Designing a nanobody against a bacterial response regulator

The target was the response regulator of citrate/malate metabolism from Lacticaseibacillus paracasei.

Target sequence: MTNILIVEDDPMVQFIHRNYLEKIGTFDTIYSSETIAEAKKLLSSRSIQLVLLDIRLKDGNGIDFLTDLRRTKQTVDVILITAANEVNIVNVDVS

Starting nanobody, numbered sequentially along the chain: QVQLVESGGGLVQPGRSLRLSCAASGYTFSLIIMAWYRQAPGKQRELVASILSSGNTNYADSVKGRFTISRDNGKNTVYLQMNSLKPEDTAVYYCNVFLSDYWGQGTQVTVSS

Structure prediction before any mutation:
Amino acid sequence: MTNILIVEDDPMVQFIHRNYLEKIGTFDTIYSSETIAEAKKLLSSRSIQLVLLDIRLKDGNGIDFLTDLRRTKQTVDVILITAANEVNIVNVDVS
Amino acid sequence: QVQLVESGGGLVQPGRSLRLSCAASGYTFSLIIMAWYRQAPGKQRELVASILSSGNTNYADSVKGRFTISRDNGKNTVYLQMNSLKPEDTAVYYCNVFLSDYWGQGTQVTVSS
Repeated sequence: MTNILIVEDDPMVQFIHRNYLEKIGTFDTIYSSETIAEAKKLLSSRSIQLVLLDIRLKDGNGIDFLTDLRRTKQTVDVILITAANEVNIVNVDVS
Repeated sequence: QVQLVESGGGLVQPGRSLRLSCAASGYTFSLIIMAWYRQAPGKQRELVASILSSGNTNYADSVKGRFTISRDNGKNTVYLQMNSLKPEDTAVYYCNVFLSDYWGQGTQVTVSS
């Protein structure tokens, strides 16, 4: 079971990512949030294994959010999305 | 430089097994999400299996119960064990760092009597 959270403040970009993930077809529930604040609520209340995280968000920097997740020892896998559609996978459980 | 090299493809009869390997270099392998895709002639490339850094696995419905994805972080290698092969499994199989532009060259799997 793999539930995904998309953290992206642009609804069109969210739609593109959601469609891509749905087309893959192996994931269970795809959640969406436009803000870091909403993302934190979803992570605390839902089972989420993978986060697609935009670096630039309305209410903060995605890298800062990732840093906070790792400091609180969240084990969720994170894929960072950059302006060039570059994808970086960061999982720093052991630091 | 990230490089992915697939191996283990071939021609086999229906019902037989193959094990594909994908050797990765240039990455911290234990921290990445790996996937196997396949593309049959005239069809779109489709996800077959993926494995998270946690070891959590996902499979396309068409291969559940027959295929198993696994990883060996010591060898920077991801595997696809393919059992009970069917003619519809015929495709070029690609290794991929999930959601990236990093792809292997592919290995041909042909299932034919």

All structures were computed, and effects on binding were inferred from those models, not measured.

The first mutant changed the nanobody's isoleucine 32 to leucine, leucine 52 to phenylalanine and leucine 99 to valine, and was predicted to bind worse. It could not be placed reliably on the target. Leu99 in CDR3 had rested against the target's Tyr20, Leu52, Ile79 and Val87, a hydrophobic patch that the shorter valine may have filled poorly. The starting design remained the template.

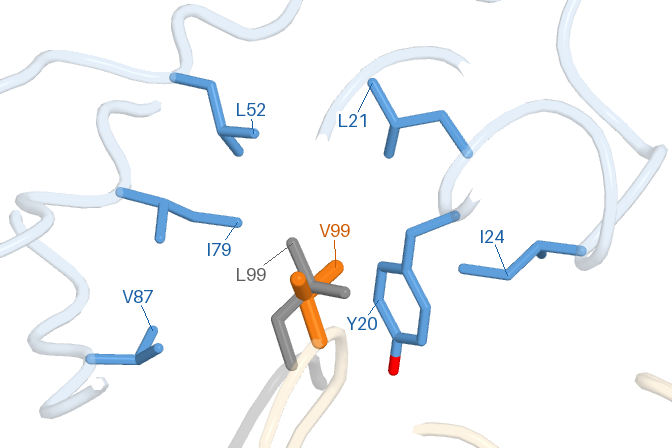
Leucine 99 to valine near the target's Tyr20, Leu52 and Ile79, with the old side chain gray, the new one orange and target residues blue. In every panel, a dashed line is a polar contact in that particular model; only those that persist from model to model count as bonds in the text.

Changing leucine 31 to tyrosine, asparagine 58 to aspartate and valine 97 to threonine also weakened predicted binding. No dependable complex emerged. Asn58 in CDR2 had hydrogen-bonded to the target's Thr2, and aspartate replaced its neutral amide with a charge. Threonine put a hydroxyl where Val97 had met the target's nonpolar Ile89.

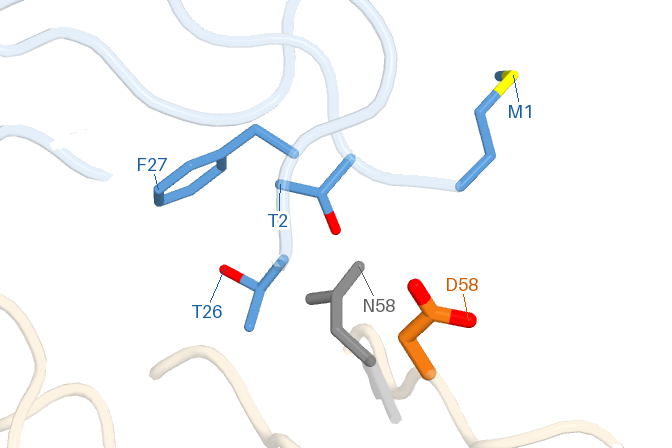
Asparagine 58 to aspartate beside the target's Thr2, Thr26 and Phe27.

With leucine 31 to methionine, isoleucine 33 to glutamate and leucine 99 to phenylalanine, the nanobody was predicted to bind worse. Its position became uncertain. Ile33 in CDR1 had lain against the target's Asp77, Ile79 and Ile89, so glutamate probably faced both a like charge and an oily surface, although its effect was not isolated.

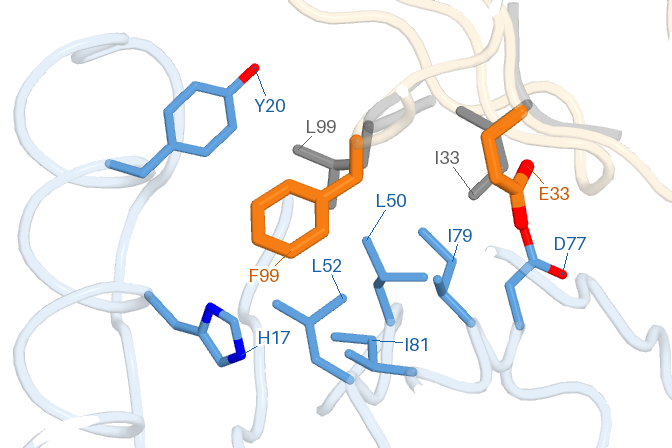
Leucine 99 to phenylalanine and isoleucine 33 to glutamate, with the target's Tyr20, Asp77 and Ile79.

Next came serine 53 to leucine, leucine 99 to alanine and serine 100 to glutamine, for which the prediction was worse binding. The model settled on no clear arrangement. Ser53 in CDR2 had hydrogen-bonded to the target's Asp77 and Asn91, which a leucine side chain cannot do, and alanine removed most of the hydrophobic bulk at 99.

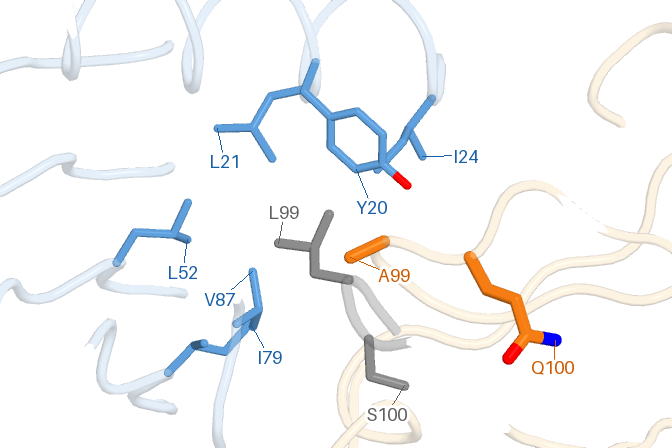
Leucine 99 to alanine and serine 100 to glutamine near the target's Tyr20, Ile79 and Val87.

A mutant carrying leucine 31 to isoleucine, leucine 52 to asparagine and asparagine 56 to threonine was predicted to bind worse than the template. The nanobody's Leu31 had touched the target's Asn91, and its Leu52 had touched Asp77. Asparagine might seem a natural partner for aspartate, but no trustworthy complex formed, and the old contacts do not explain why.

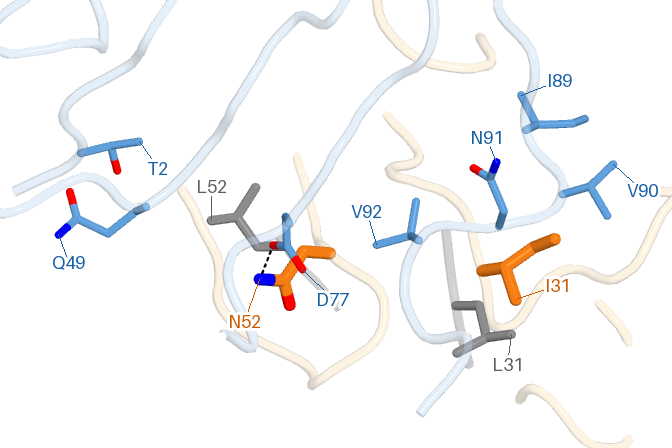
Leucine 31 to isoleucine and leucine 52 to asparagine, with the target's Asp77 and Asn91.

Predicted binding also fell after asparagine 58 to leucine, tyrosine 59 to histidine and phenylalanine 98 to arginine. The binding mode was unresolved. Phe98 in CDR3 had leaned on the target's Ile24 and Phe27, nonpolar neighbors that offer little to a charged arginine. Leucine at 58 also gave up the side chain's ability to hydrogen-bond.

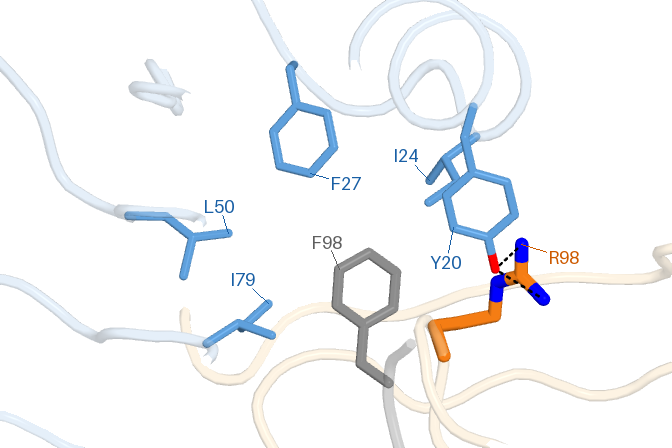
Phenylalanine 98 to arginine facing the target's Ile24 and Phe27.

Serine 53 to leucine, asparagine 56 to tyrosine and asparagine 58 to aspartate, all in CDR2, gave a mutant predicted to bind worse. It found no convincing seat on the target. Asn56 had only grazed the target, so disturbing the hydrogen bonds from Ser53 to the target's Asp77 and from Asn58 to its Thr2 seemed the likelier cause.

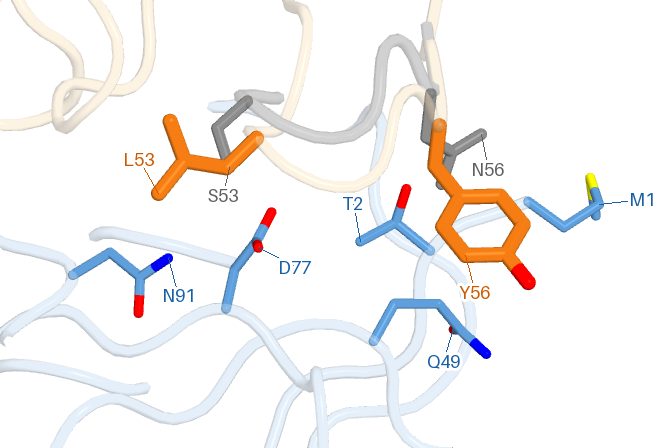
Serine 53 to leucine and asparagine 56 to tyrosine near the target's Gln49, Asp77 and Asn91.

The combination of leucine 31 to phenylalanine, isoleucine 33 to valine and leucine 99 to valine was expected to bind worse. Its placement was again doubtful. All the substitutions kept their hydrophobic character, which suggested that size and shape mattered too. Both valines shortened side chains that had reached the target's Ile79.

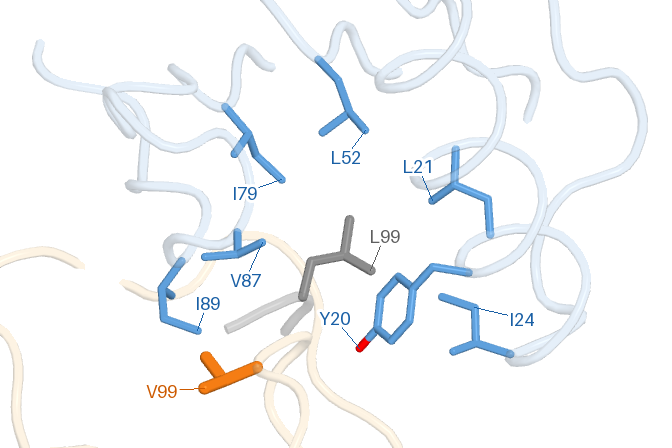
Leucine 99 to valine among the target's Tyr20, Leu52, Ile79 and Val87.

Worse binding was likewise predicted for leucine 31 to asparagine, asparagine 56 to leucine and phenylalanine 98 to leucine. The new contacts could not be read with confidence. Leucine at 98 remained nonpolar, but may have lacked the broad, flat ring that had covered the target's Ile24 and Phe27.

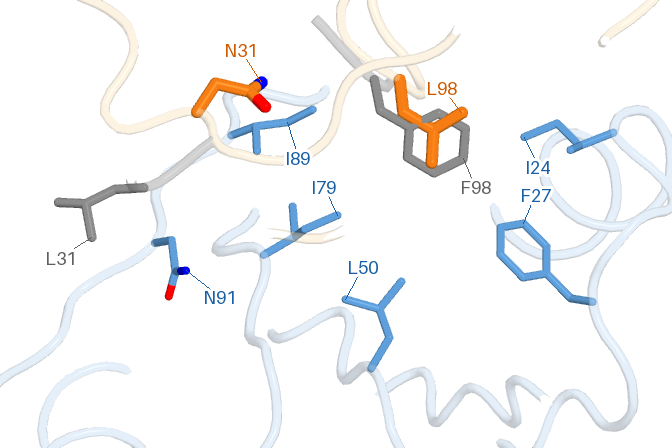
Phenylalanine 98 to leucine and leucine 31 to asparagine, with the target's Ile24, Phe27 and Asn91.

When the substitutions were leucine 31 to proline, isoleucine 33 to valine and leucine 52 to glycine, the mutant was predicted to bind far better. Pro31 made no lasting contact, and Gly52 only brushed the target's Asp77. Val33 kept the contact with the target's Ile79 and now also met Leu50 on a neighboring strand. Elsewhere, the nanobody's Ile32 moved against Asp77 and Ile79 and its Ser54 gained a hydrogen bond to Asp77, while Leu99 lost Ile79.

Proline restricts a backbone, whereas glycine frees it and vacates space, so together they may have let CDR1 and CDR2 settle differently. Valine 33 had also appeared in a weaker mutant, and no single substitution could claim the gain. All three were carried forward as the new template.

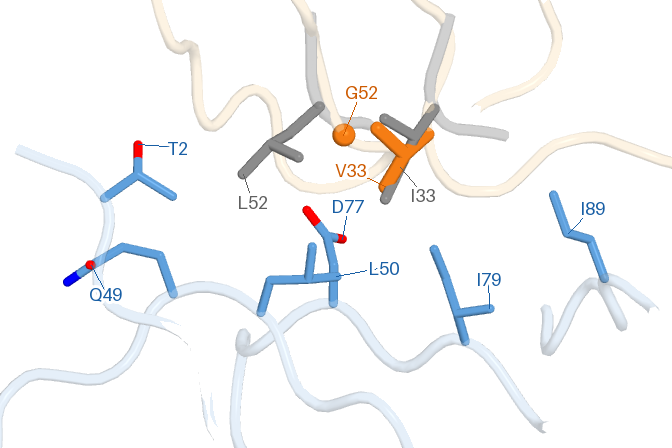
Isoleucine 33 to valine and leucine 52 to glycine beside the target's Leu50, Asp77 and Ile79.

On this template, phenylalanine 29 to leucine, serine 53 to tyrosine and leucine 99 to isoleucine made predicted binding far worse. The complex was no longer well defined. Phe29 in CDR1 had rested on the target's Ile89, and Ser53 had hydrogen-bonded to its Asp77. Tyrosine retains a hydroxyl but holds it much farther out, probably too far to serve the same purpose.

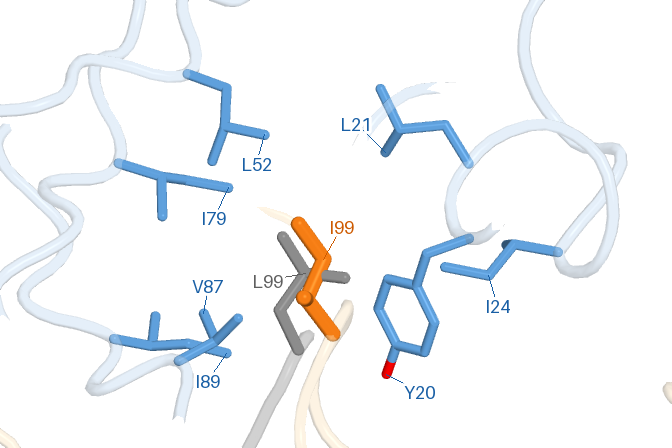
Leucine 99 to isoleucine near the target's Tyr20, Leu52 and Val87.

Isoleucine 32 to leucine, phenylalanine 98 to arginine and leucine 99 to proline yielded a mutant predicted to bind far worse. No reliable orientation was found. Ile32 had contacted the target's Asp77, Ile79 and Asn91, and leucine altered its branching. Arginine and proline, meanwhile, probably spoiled CDR3's hydrophobic cover over the target helix bearing Tyr20, Leu21 and Ile24.

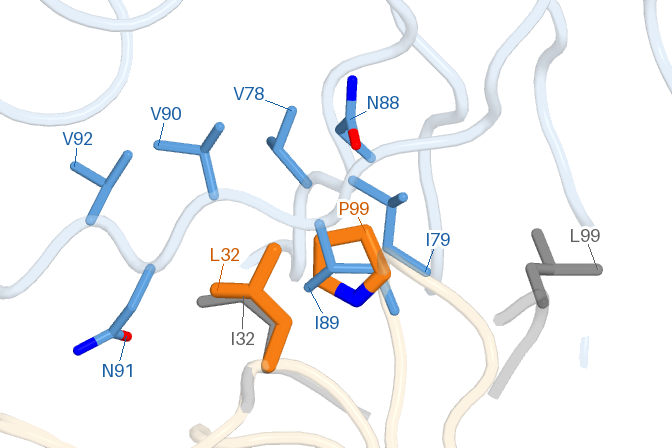
Isoleucine 32 to leucine and leucine 99 to proline, laid onto the template's pose, with the target's Ile79, Ile89 and Asn91.

After serine 30 to asparagine, serine 54 to lysine and asparagine 56 to glutamine, the nanobody was predicted to bind far worse. Ser54 had bonded to the target's Asp77 through both backbone and side chain. Lysine, despite its opposite charge, instead lay against the target's Thr75 and bonded to the backbone there. Gln56 gave up the contact with the target's Gln49, and Asn30 made no steady contact. The nanobody's residues 32 and 33 also lost Ile79, and new contacts from Val33 and Leu99 apparently did not compensate.

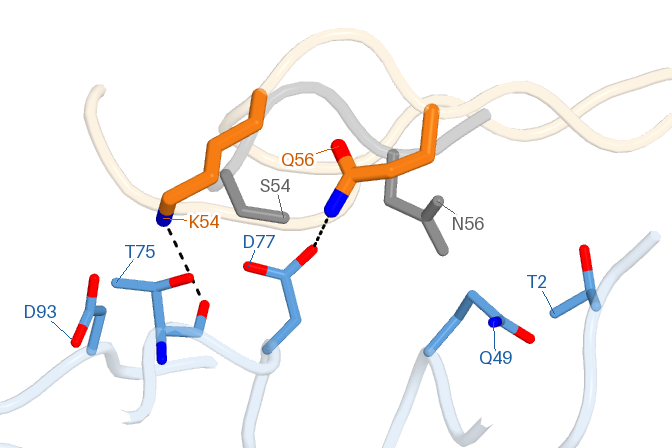
Serine 54 to lysine and asparagine 56 to glutamine, with the target's Gln49, Thr75 and Asp77.

Phenylalanine 29 to tryptophan, isoleucine 32 to valine and leucine 99 to phenylalanine produced a mutant predicted to bind better. Trp29 rested on the target's Val92 in place of Ile89. Val32 left Ile79 but kept Asp77 and Asn91, added Val92, and made a backbone hydrogen bond to Asn91. Phe99 retained the target's Tyr20 and Leu52 and exchanged Val87 for His17 and Ile81, its ring spanning helix and strands. Ser53 lost a hydrogen bond to Asp77.

Phenylalanine 99 had earlier accompanied glutamate 33 in a weaker mutant, so any benefit it brought probably depended on its companions. The three substitutions together became the template.

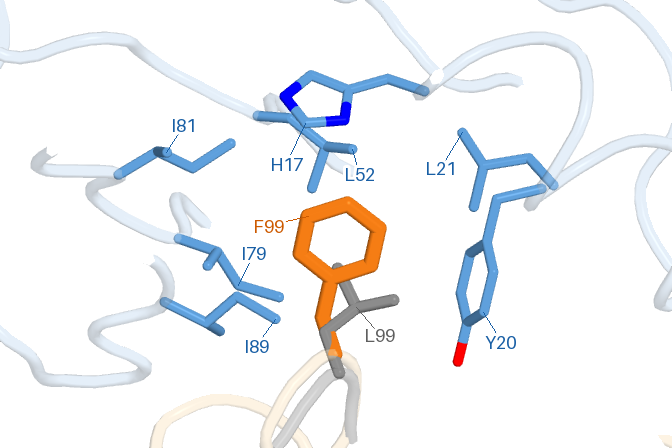
Leucine 99 to phenylalanine among the target's His17, Tyr20, Leu52 and Ile81.

Far worse binding was predicted for serine 30 to glutamate, asparagine 56 to serine and asparagine 58 to glutamine. The mutant lacked a credible docked structure. In the template, Asn56 touched the target's Gln49, while Asn58 nestled among Thr2, Thr26 and Phe27 and hydrogen-bonded to Thr26. Glutamine carries the same amide one carbon farther out, which may have spoiled that fit.

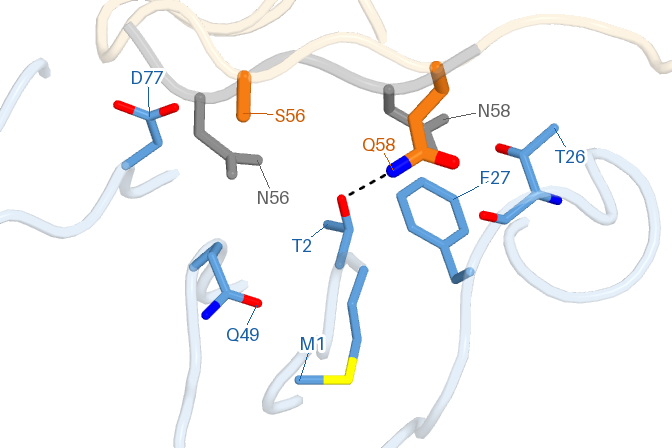
Asparagine 58 to glutamine and asparagine 56 to serine near the target's Thr2, Thr26 and Gln49.

The mutant with glycine 52 to arginine, phenylalanine 98 to leucine and phenylalanine 99 to proline was predicted to bind far worse. Its location on the target was uncertain. Arginine could in principle pair with the target's Asp77, but needed much more room than glycine. CDR3 also lost both rings that had covered the target's helix from His17 to Ile24.

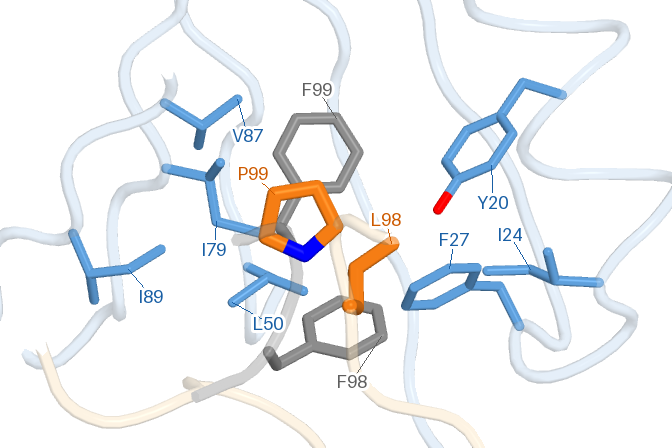
Phenylalanine 99 to proline and phenylalanine 98 to leucine, with the target's Tyr20, Ile24 and Phe27.

Proline 31 to serine, valine 32 to isoleucine and phenylalanine 99 to leucine left the nanobody predicted to bind far worse. Leu99 kept the target's Tyr20 and Leu52 but missed His17 and Ile81. Ile32 made no lasting contact, forfeiting the backbone bond to Asn91. Ser31 hydrogen-bonded to the target's Arg70, and Ser54 and Asn56 found new bonds to the target's backbone, suggesting a shifted nanobody whose added polar contacts did not repay the lost packing.

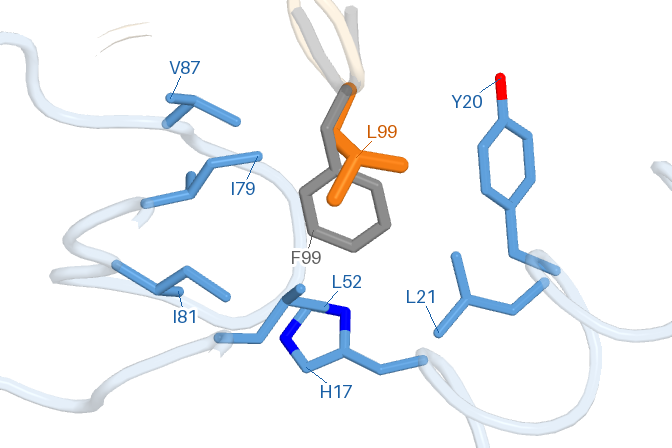
Phenylalanine 99 to leucine beside the target's His17, Tyr20, Leu52 and Ile81.

The best design was therefore the template carrying Trp29, Pro31, Val32, Val33, Gly52 and Phe99. It had a confidently modelled interface and was predicted to bind far better than the start.

Final sequence: QVQLVESGGGLVQPGRSLRLSCAASGYTWSPVVMAWYRQAPGKQRELVASIGSSGNTNYADSVKGRFTISRDNGKNTVYLQMNSLKPEDTAVYYCNVFFSDYWGQGTQVTVSS

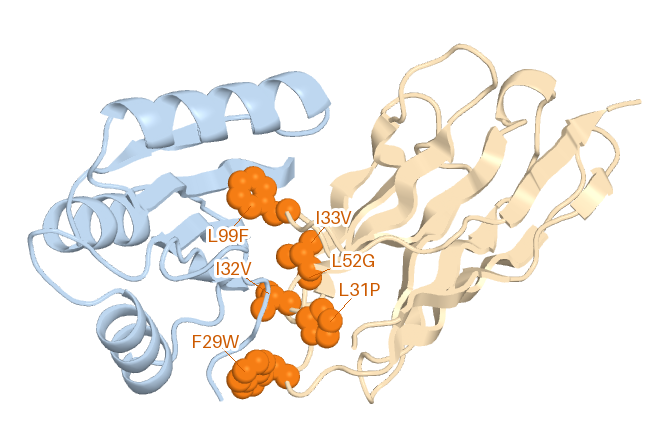
The whole final complex, with the target pale blue, the nanobody pale orange and the side chains that differ from the start as orange spheres.

For this target, the predictions favored aromatic cover from CDR3: the nanobody's Phe98 on the target's Leu21, Ile24 and Phe27, and Phe99 on His17, Tyr20, Leu52 and Ile81, with framework Leu47 against Ile24 and Thr26. In CDR1 they favored Pro31, a large ring at 29 against the target's Val92, and compact valines at 32 and 33 that met Asp77 and Ile79, respectively, and made backbone hydrogen bonds to Asn91. In CDR2 they favored glycine at 52, small serines at 53 and 54 bonding to the target's Asp77, and asparagines at 56 and 58 beside Gln49 and Thr26.

Because substitutions always came in groups, the warnings are inferences. The predictions argued against charge at nanobody positions 33, 58 and 98, bulk at 52 through 54, leucine at 98, and small side chains or proline at 99. Around the target's Asp77, they favored short hydrogen-bonding side chains over long, positively charged ones.